User: The target is a bacterial Smr domain-containing protein.

Target sequence: MKEDEIIPYPIEDSIDLHTFRPNEVKDLLNDYLEAAREKGFEEVRIIHGKGMGILRRTVHAVLKSHPMVTSFSEAGPEAGGWGATIAVLGKERT

Starting nanobody: EVQLVESGGGLVQPGGSLRLSCAASGFTFSWYAMHWVRQAPGKGLEWIGRIRASGSIDYAPSLKSLVTISRDNSKNTLYLQMNSLRAEDTATYYCVRLVSFLGRYLDEHWGQGTTVTVSS

Co-folded model of the target and the binder:
């Protein structure tokens, strides 16, 4: 019997932040962006939900100030609309 | 290609101050969190702290009042300011680029270290 193996949280080109507390989101998103870049993603979808807009504003503030983020915009309707944000990440020079 | 080169180590007297530098090259420095780690002779690694791309800084609780981490993205340089040095601060100090998410480590690059000796 394996007592201690846990399947690692996968790092994908999408993250759903409504499952995290608002006071965790700034650092979490910063860490996610680095991981997403390390996995080679150039565009990521950040799901924050449509509610009162608190998470959306927090996400946008992080994306606006982060040096890796080239641009961000509201997701298209099939990708979550105004409940999600698409961020384009910078490319490393080769 | 990633290179991290620490400097500024040396012999200091107890009670003195020292600023270490880490020159980064081969990657876009401003995108990444950077860490300081030290290893005293015959001891394990001790994490000192990190500064994120956002400017957010975390310190090891035992060192929080003794050290200051900063960065200058225009110079691709990470700094560690140490004050009130004691013999127990004698160690090799490493600059580390560590990428992690939710407790999982994805990548790490270490410098060669710079040695600080605190002795009269």
């Amino acid at each position: 019997m394996k007592e201690d193996e846990i399947i690692p949280y996968p790092i994908e080109d999408s993250i759903d932040l409504h499952t995290f507390r608002p006071n965790e989101v700034k650092d979490l998103l910063n860490d996610y962006l680095e991981a997403a870049r390390e996995k080679g993603f150039e565009e990521v979808r950040i799901i924050h939900g449509k509610g009162m807009g608190i998470l959306r504003r927090t996400v946008h503030a992080v994306l606006k100030s982060h040096p890796m983020v080239t641009s961000f915009s509201e997701a298209g309707p099939e990708a979550g609309g105004w409940g999600a944000t698409i961020a384009v990440l910078g490319k490393e020079r080769t | 290609e990633v290179q991290l080169v620490e400097s500024g180590g040396g012999l200091v007297q107890p009670g003195g101050s020292l600023r270490l530098s880490c020159a980064a090259s081969g990657f876009t420095f401003s995108w990444y969190a950077m860490h300081w780690v030290r290893q005293a002779p015959g001891k394990g690694l001790e994490w000192i702290g990190r500064i994120r791309a956002s400017g957010s800084i975390d310190y090891a609780p035992s060192l929080k009042s003794l050290v200051t981490i900063s960065r200058d993205n225009s110079k691709n340089t990470l700094y560690l300011q140490m004050n009130s040095l004691r013999a127990e601060d004698t160690a090799t100090y490493y600059c580390v680029r560590l990428v992690s998410f939710l407790g999982r480590y994805l990548d790490e690059h270490w410098g060669q270290g710079t040695t600080v000796t605190v002795s009269s």

Expert: All structures and outcomes here are computed predictions, with no laboratory measurement behind them.

User: After L102Y/L106I, how well does this binder bind?

Expert: Less well than before, by prediction. In the binder's CDR3, Leu102 lies against target Tyr9 and Leu28; the larger Tyr102 keeps Tyr9 but trades Leu28 for Phe20. Ile106 retains leucine's contacts with target Ile11 and Ala35. Either new shape may fit this hydrophobic patch less closely. The starting design remains the template.

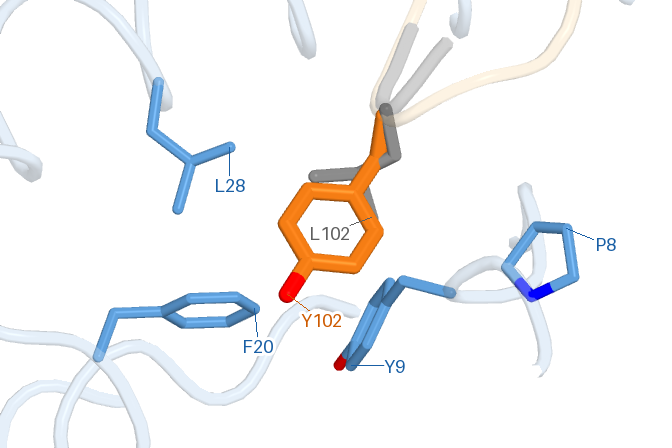
L102Y near target Tyr9, Phe20 and Leu28, with the old side chain gray, the new one orange and target residues blue. The close-ups each come from a single predicted structure, whose polar contacts are dashed; the discussion ignores those that don't recur across predictions.

User: Does the W31Y/R52S mutant bind more tightly than the template?

Expert: No, predicted binding is weaker. In CDR1, Tyr31 keeps most of tryptophan's contacts, including target Pro67 and Met68. In CDR2, Ser52 gives up arginine's salt bridges to target Asp27 and Asp31. That lost charge pairing is a plausible cause, though both replacements could contribute.

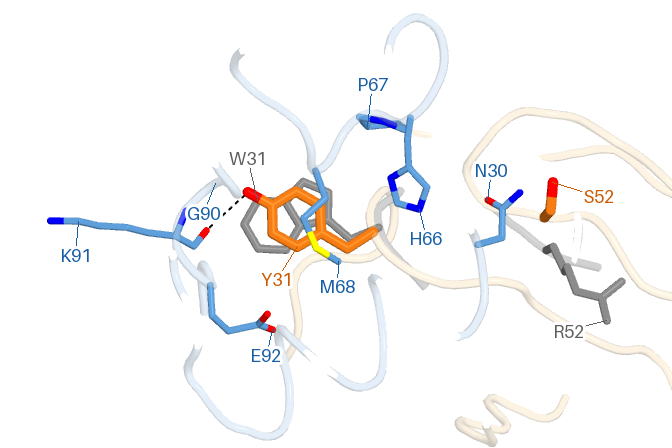
W31Y/R52S with target Asn30, Pro67, Met68 and Lys91.

User: Is F101Y/L102D a gain or a loss for binding?

Expert: A large predicted loss. The template's Phe101 sits among target Tyr9, Ile11, Ile15, Leu28, Asp31, Tyr32 and Ala35, with binder Leu102 alongside. A hydroxyl and a carboxylate may be costly in this mostly nonpolar setting, but the mutant cannot be placed reliably, so its contacts are unknown.

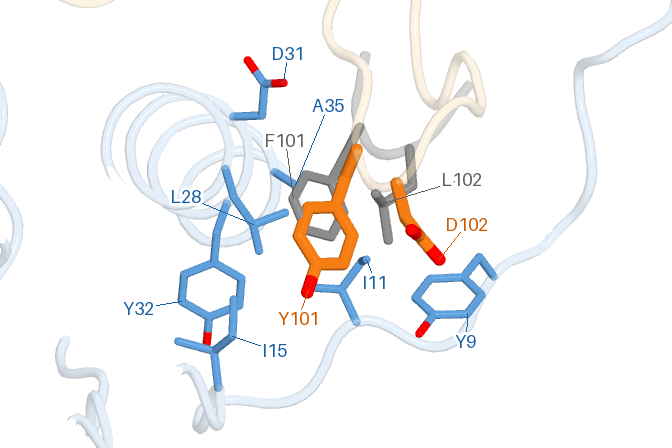
F101Y/L102D with target Tyr9, Ile11, Ile15 and Leu28.

User: Weaker or stronger: the binder with T28N/S30F?

Expert: Weaker, as modelled. Binder Thr28 hydrogen-bonds to target Glu92, whereas Asn28 rests against Arg93 instead. Phe30 touches target Pro67 as serine does, and binder Ala53 loses contact with target His66. The added ring apparently offers little to offset these losses.

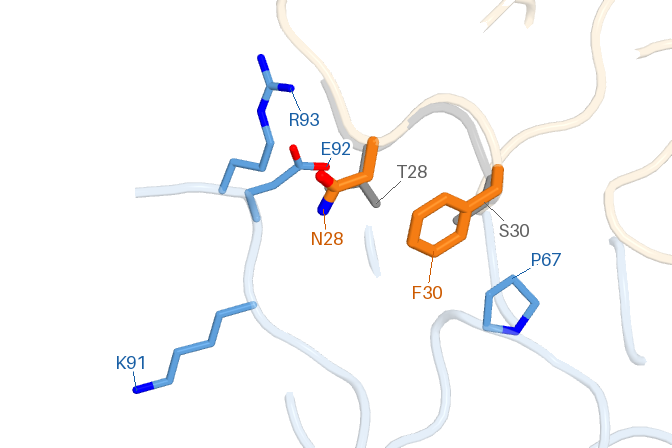
T28N/S30F with target Pro67, Glu92 and Arg93.

User: Does V99Y/F101Y improve complementarity at the interface?

Expert: No, predicted binding worsens greatly, and no dependable bound arrangement emerges. The template's Val99 lies against target Glu34 and Glu38, while its Phe101 occupies the hydrophobic pocket. Tyrosine could crowd either site. Both mutants containing F101Y fare badly, but neither isolates it.

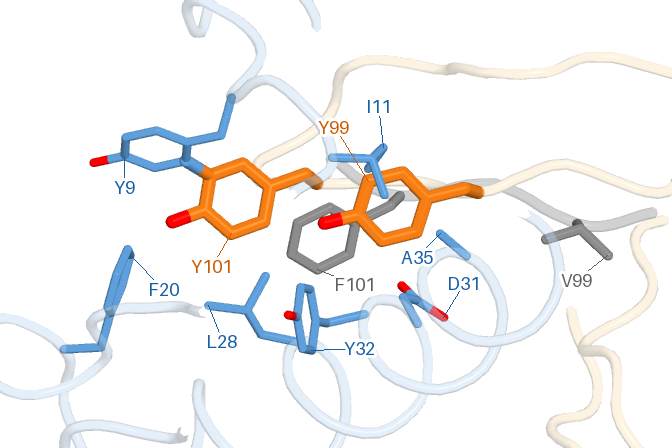
V99Y/F101Y with target Tyr9, Ile11, Leu28 and Tyr32.

User: Does G26R/D107T strengthen or weaken the complex?

Expert: It is predicted to strengthen it, and this mutant becomes the template. Binder Asp107 puts a negative charge beside target Glu38, whereas neutral Thr107 hydrogen-bonds to it. Binder Tyr32 also gains contact with target Glu34. Relief of repulsion is the likeliest explanation, since neither glycine nor arginine at binder position 26 makes a lasting contact, but the replacements are not separated.

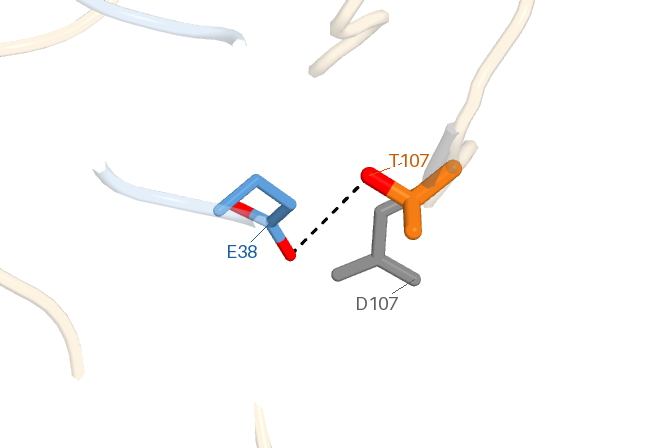
D107T beside target Glu38.

User: After A33Y, how well does the binder bind?

Expert: Far less well, by prediction. Binder Tyr33 keeps alanine's backbone hydrogen bond to target Glu34, and adds packing against Asn30 and hydrogen bonds to Asp31. However, binder Ser30 loses target Pro67, and binder Arg52 loses Asn30. The ring may displace its neighbors, so added contacts need not mean a better fit.

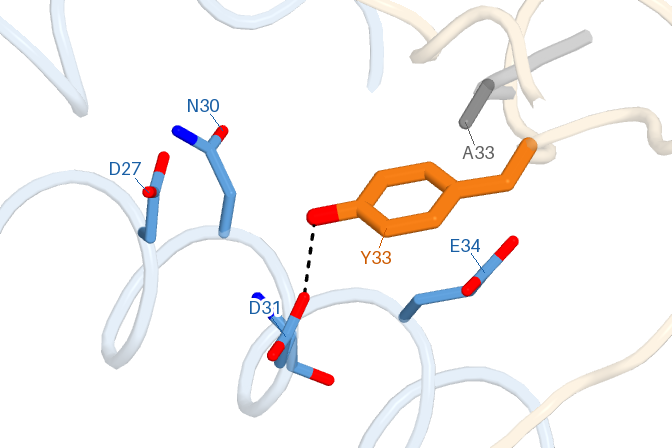
A33Y with target Asn30, Asp31 and Glu34.

User: Does S30E/R97K bind more tightly than the template?

Expert: No, computed binding is essentially unchanged, so the template stays. Binder Glu30 touches target Pro67 as serine does, and Lys97 preserves arginine's salt bridge to target Glu38. Either positive side chain seems able to serve there.

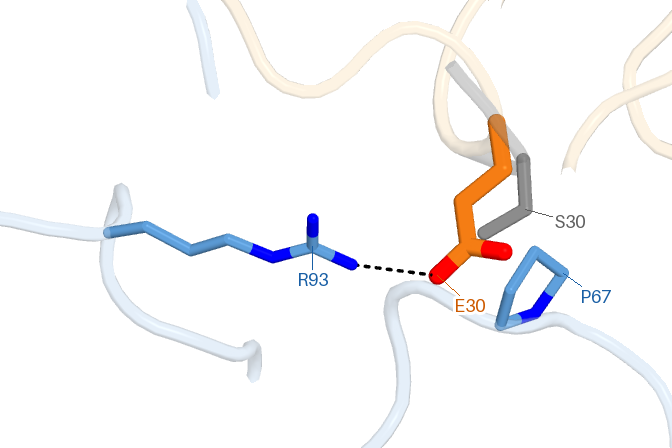
S30E with target Pro67 and Arg93.

User: Is S100G/T107S a gain or a loss?

Expert: Seemingly neither; the prediction is a wash, and neither replacement is kept. Binder position 100 only grazes target Asp31 as serine or glycine. Ser107 retains threonine's hydrogen bond to target Glu38, suggesting that a small hydroxyl side chain suffices. Glu38 loses a hydrogen bond from binder Tyr32 but gains contact with binder Leu106.

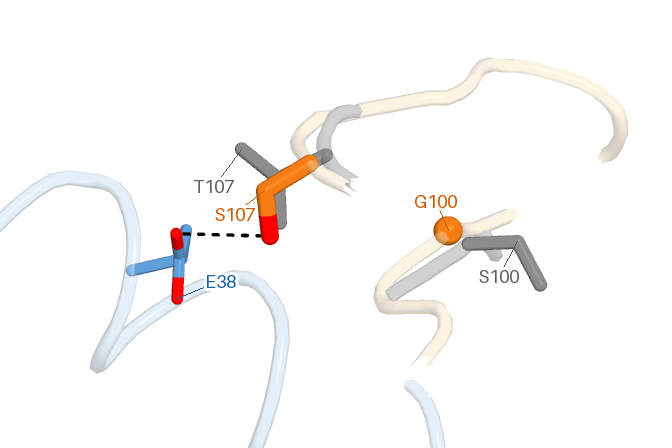
S100G/T107S with target Glu38.

User: Weaker or stronger: the binder with R104A?

Expert: Neither, as modelled. Binder Arg104 merely brushes target Pro8 and Tyr9, and Ala104 rests against Pro8. The long, charged side chain appears dispensable, though the template retains it.

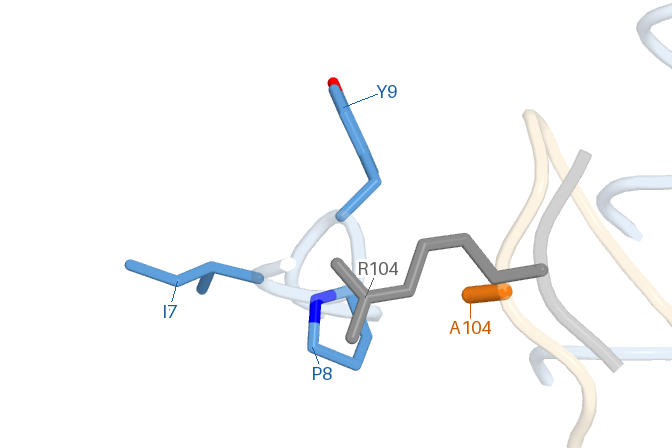
R104A with target Ile7, Pro8 and Tyr9.

User: Does W31L/S54N improve complementarity?

Expert: No, predicted binding worsens sharply, with no trustworthy placement of the mutant. The template's Trp31 spreads across target Arg37, Pro67, Met68 and Gly90 through Glu92, while its Ser54 hardly reaches target Asn30. Leucine may be too small to replace that flat aromatic surface, although Asn54 could share responsibility.

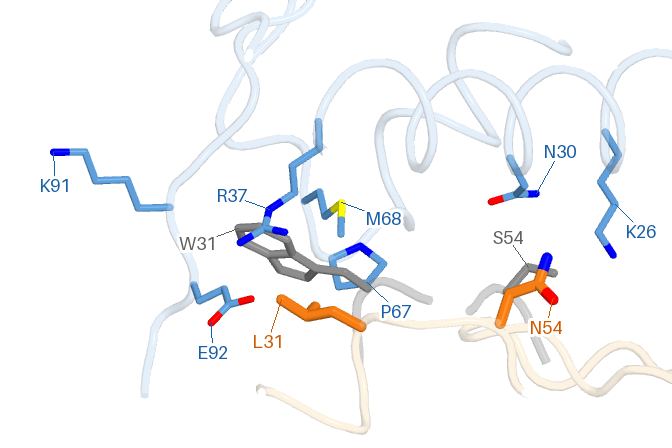
W31L/S54N with target Asn30, Arg37, Pro67 and Met68.

User: Does F101N strengthen or weaken the complex?

Expert: It is predicted to weaken it greatly. Binder Phe101 nestles against target Ile11, Ile15, Leu28 and Tyr32, among others, and with asparagine the binding geometry becomes uncertain. This single replacement marks the ring as an anchor, probably because a small polar amide cannot fill the hydrophobic pocket.

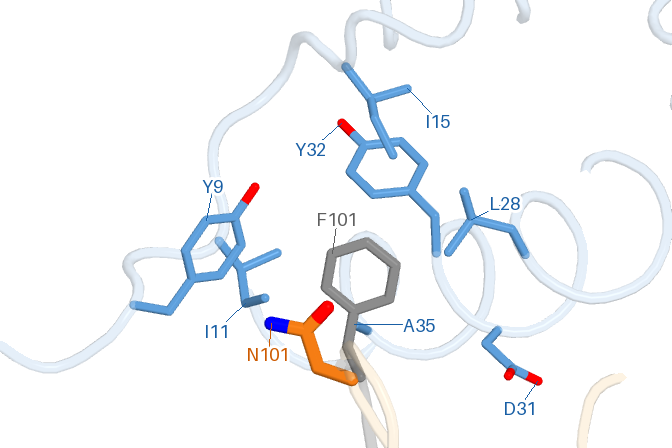
F101N laid onto the template's pose, with target Ile11, Ile15, Leu28 and Tyr32.

User: After W31Y/Y32R, how well does the binder bind?

Expert: Far less well, by prediction. Binder Arg32 exchanges tyrosine's hydrogen bond to target Glu38 for salt bridges to Glu38 and Glu92, but the binder shifts. Its Tyr31 lacks tryptophan's contacts with target Arg37, Gly90 and Lys91, and its Thr28, Ser30 and Val99 also lose interactions. The new charge pairs may come at the expense of the surrounding fit.

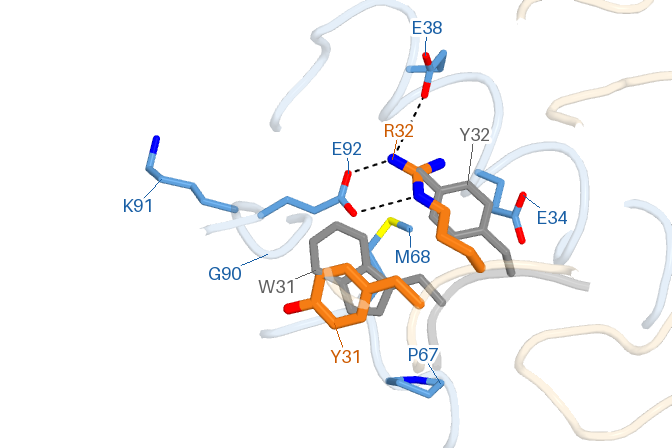
W31Y/Y32R with target Glu34, Glu38, Pro67 and Glu92.

User: Does W31Y alone bind more tightly than the template?

Expert: Yes, it is predicted to bind more tightly, and it becomes the template. Binder Tyr31 keeps tryptophan's packing partners except target Glu92, and hydrogen-bonds to the backbone of target Lys91. That bond may outweigh losses elsewhere, including binder Thr28's hydrogen bond to Glu92. This points to Y32R as the harmful replacement in the previous mutant and, less directly, to R52S in the earlier pairing.

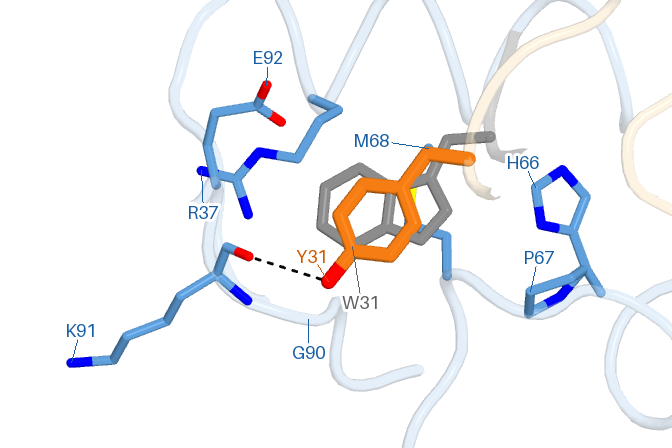
W31Y with target Arg37, Pro67, Met68 and Lys91.

User: Is F27K/R97H a gain or a loss?

Expert: A large predicted loss, leaving no reliable picture of the complex. Histidine, shorter and mostly neutral, is unlikely to sustain binder Arg97's salt bridge to target Glu38. Binder Phe27 scarcely meets target Glu92, but this position often supports CDR1 from within, so lysine could unsettle the loop. Either could explain the result.

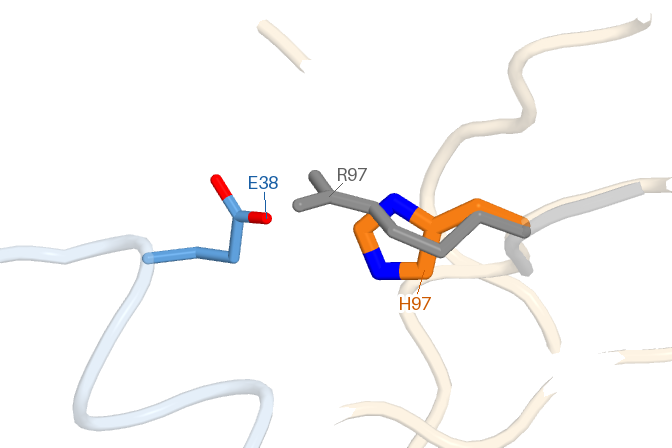
R97H laid onto the template's pose, with target Glu38.

User: Weaker or stronger: the binder with L98I/V99I?

Expert: Stronger, as modelled, and both replacements enter the template. Binder position 98 only skims target Glu34 either way, and Ile99 meets target Glu34, Ala35 and Glu38 just as valine does. Binder Tyr32 loses its packing against Glu38. Ile99's extra carbon may fit the helix more snugly, but the contacts do not explain the gain.

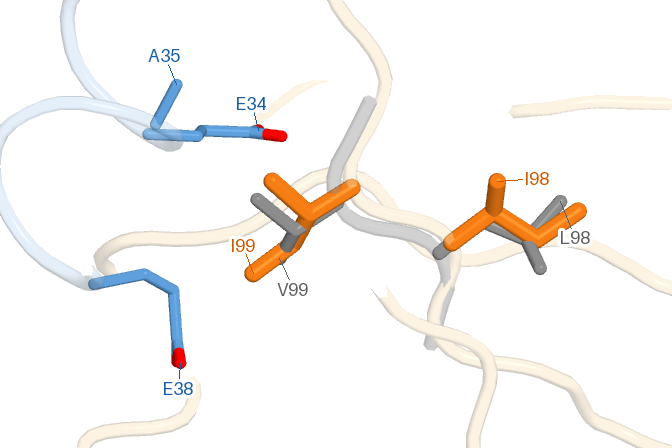
L98I/V99I with target Glu34, Ala35 and Glu38.

User: Does R52S/I99T improve complementarity?

Expert: No, predicted binding worsens. Binder Thr99 keeps isoleucine's partners and adds hydrogen bonds to target Glu34 and Glu38, but Ser52 forfeits the salt bridges to target Asp27 and Asp31. Binder Arg50 picks up Asp27, while binder Leu106 loses target Ile11 and Ala35. The new polar contacts apparently fall short of compensating, though neither replacement is isolated.

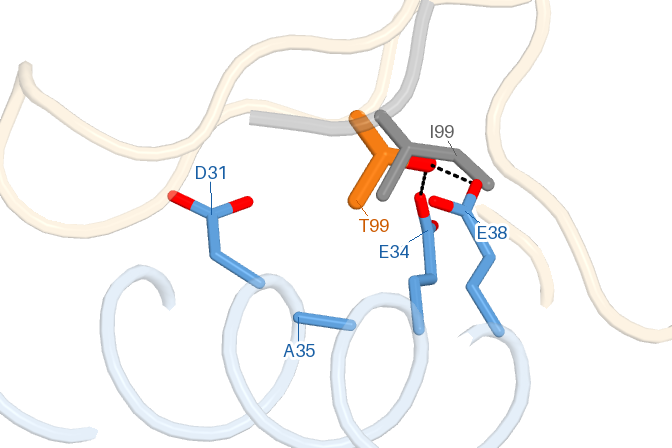
I99T with target Glu34, Ala35 and Glu38.

User: Which design is best overall?

Expert: The template carrying G26R/W31Y/L98I/V99I/D107T. Its predicted binding is far better than the starting design's, with moderate confidence in the modelled interface.

Final sequence: EVQLVESGGGLVQPGGSLRLSCAASRFTFSYYAMHWVRQAPGKGLEWIGRIRASGSIDYAPSLKSLVTISRDNSKNTLYLQMNSLRAEDTATYYCVRIISFLGRYLTEHWGQGTTVTVSS

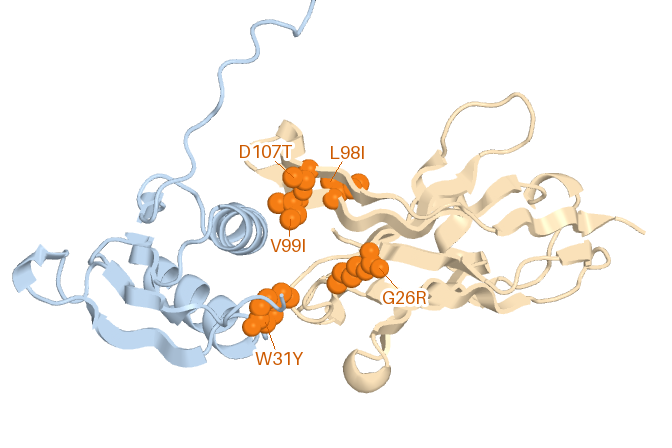
The whole final complex, with the target pale blue, the binder pale orange and the side chains that differ from the start as orange spheres.

User: What does this target want from a binder?

Expert: The predictions favor two aromatic anchors on the binder: Phe101 in the pocket around target Ile11, Ile15 and Leu28, and Tyr31 against target Pro67 and Met68, hydrogen-bonded to the Lys91 backbone. Nonpolar binder residues Ile99, Leu102 and Leu106 extend the packing.

Along the target's acidic helix, they favor positive side chains at binder positions 52, facing target Asp27 and Asp31, and 97, facing target Glu38, with a small hydroxyl residue at binder position 107. Binder positions 100 and 104 appear tolerant.

They disfavor a small polar residue at binder position 101, a bulky ring at 33 and arginine at 32. Paired replacements also caution against tyrosine at 101, leucine at 31, serine at 52 and negative charge at 102 or 107. Extra hydrogen bonds and salt bridges seem useful only when the surrounding fit survives.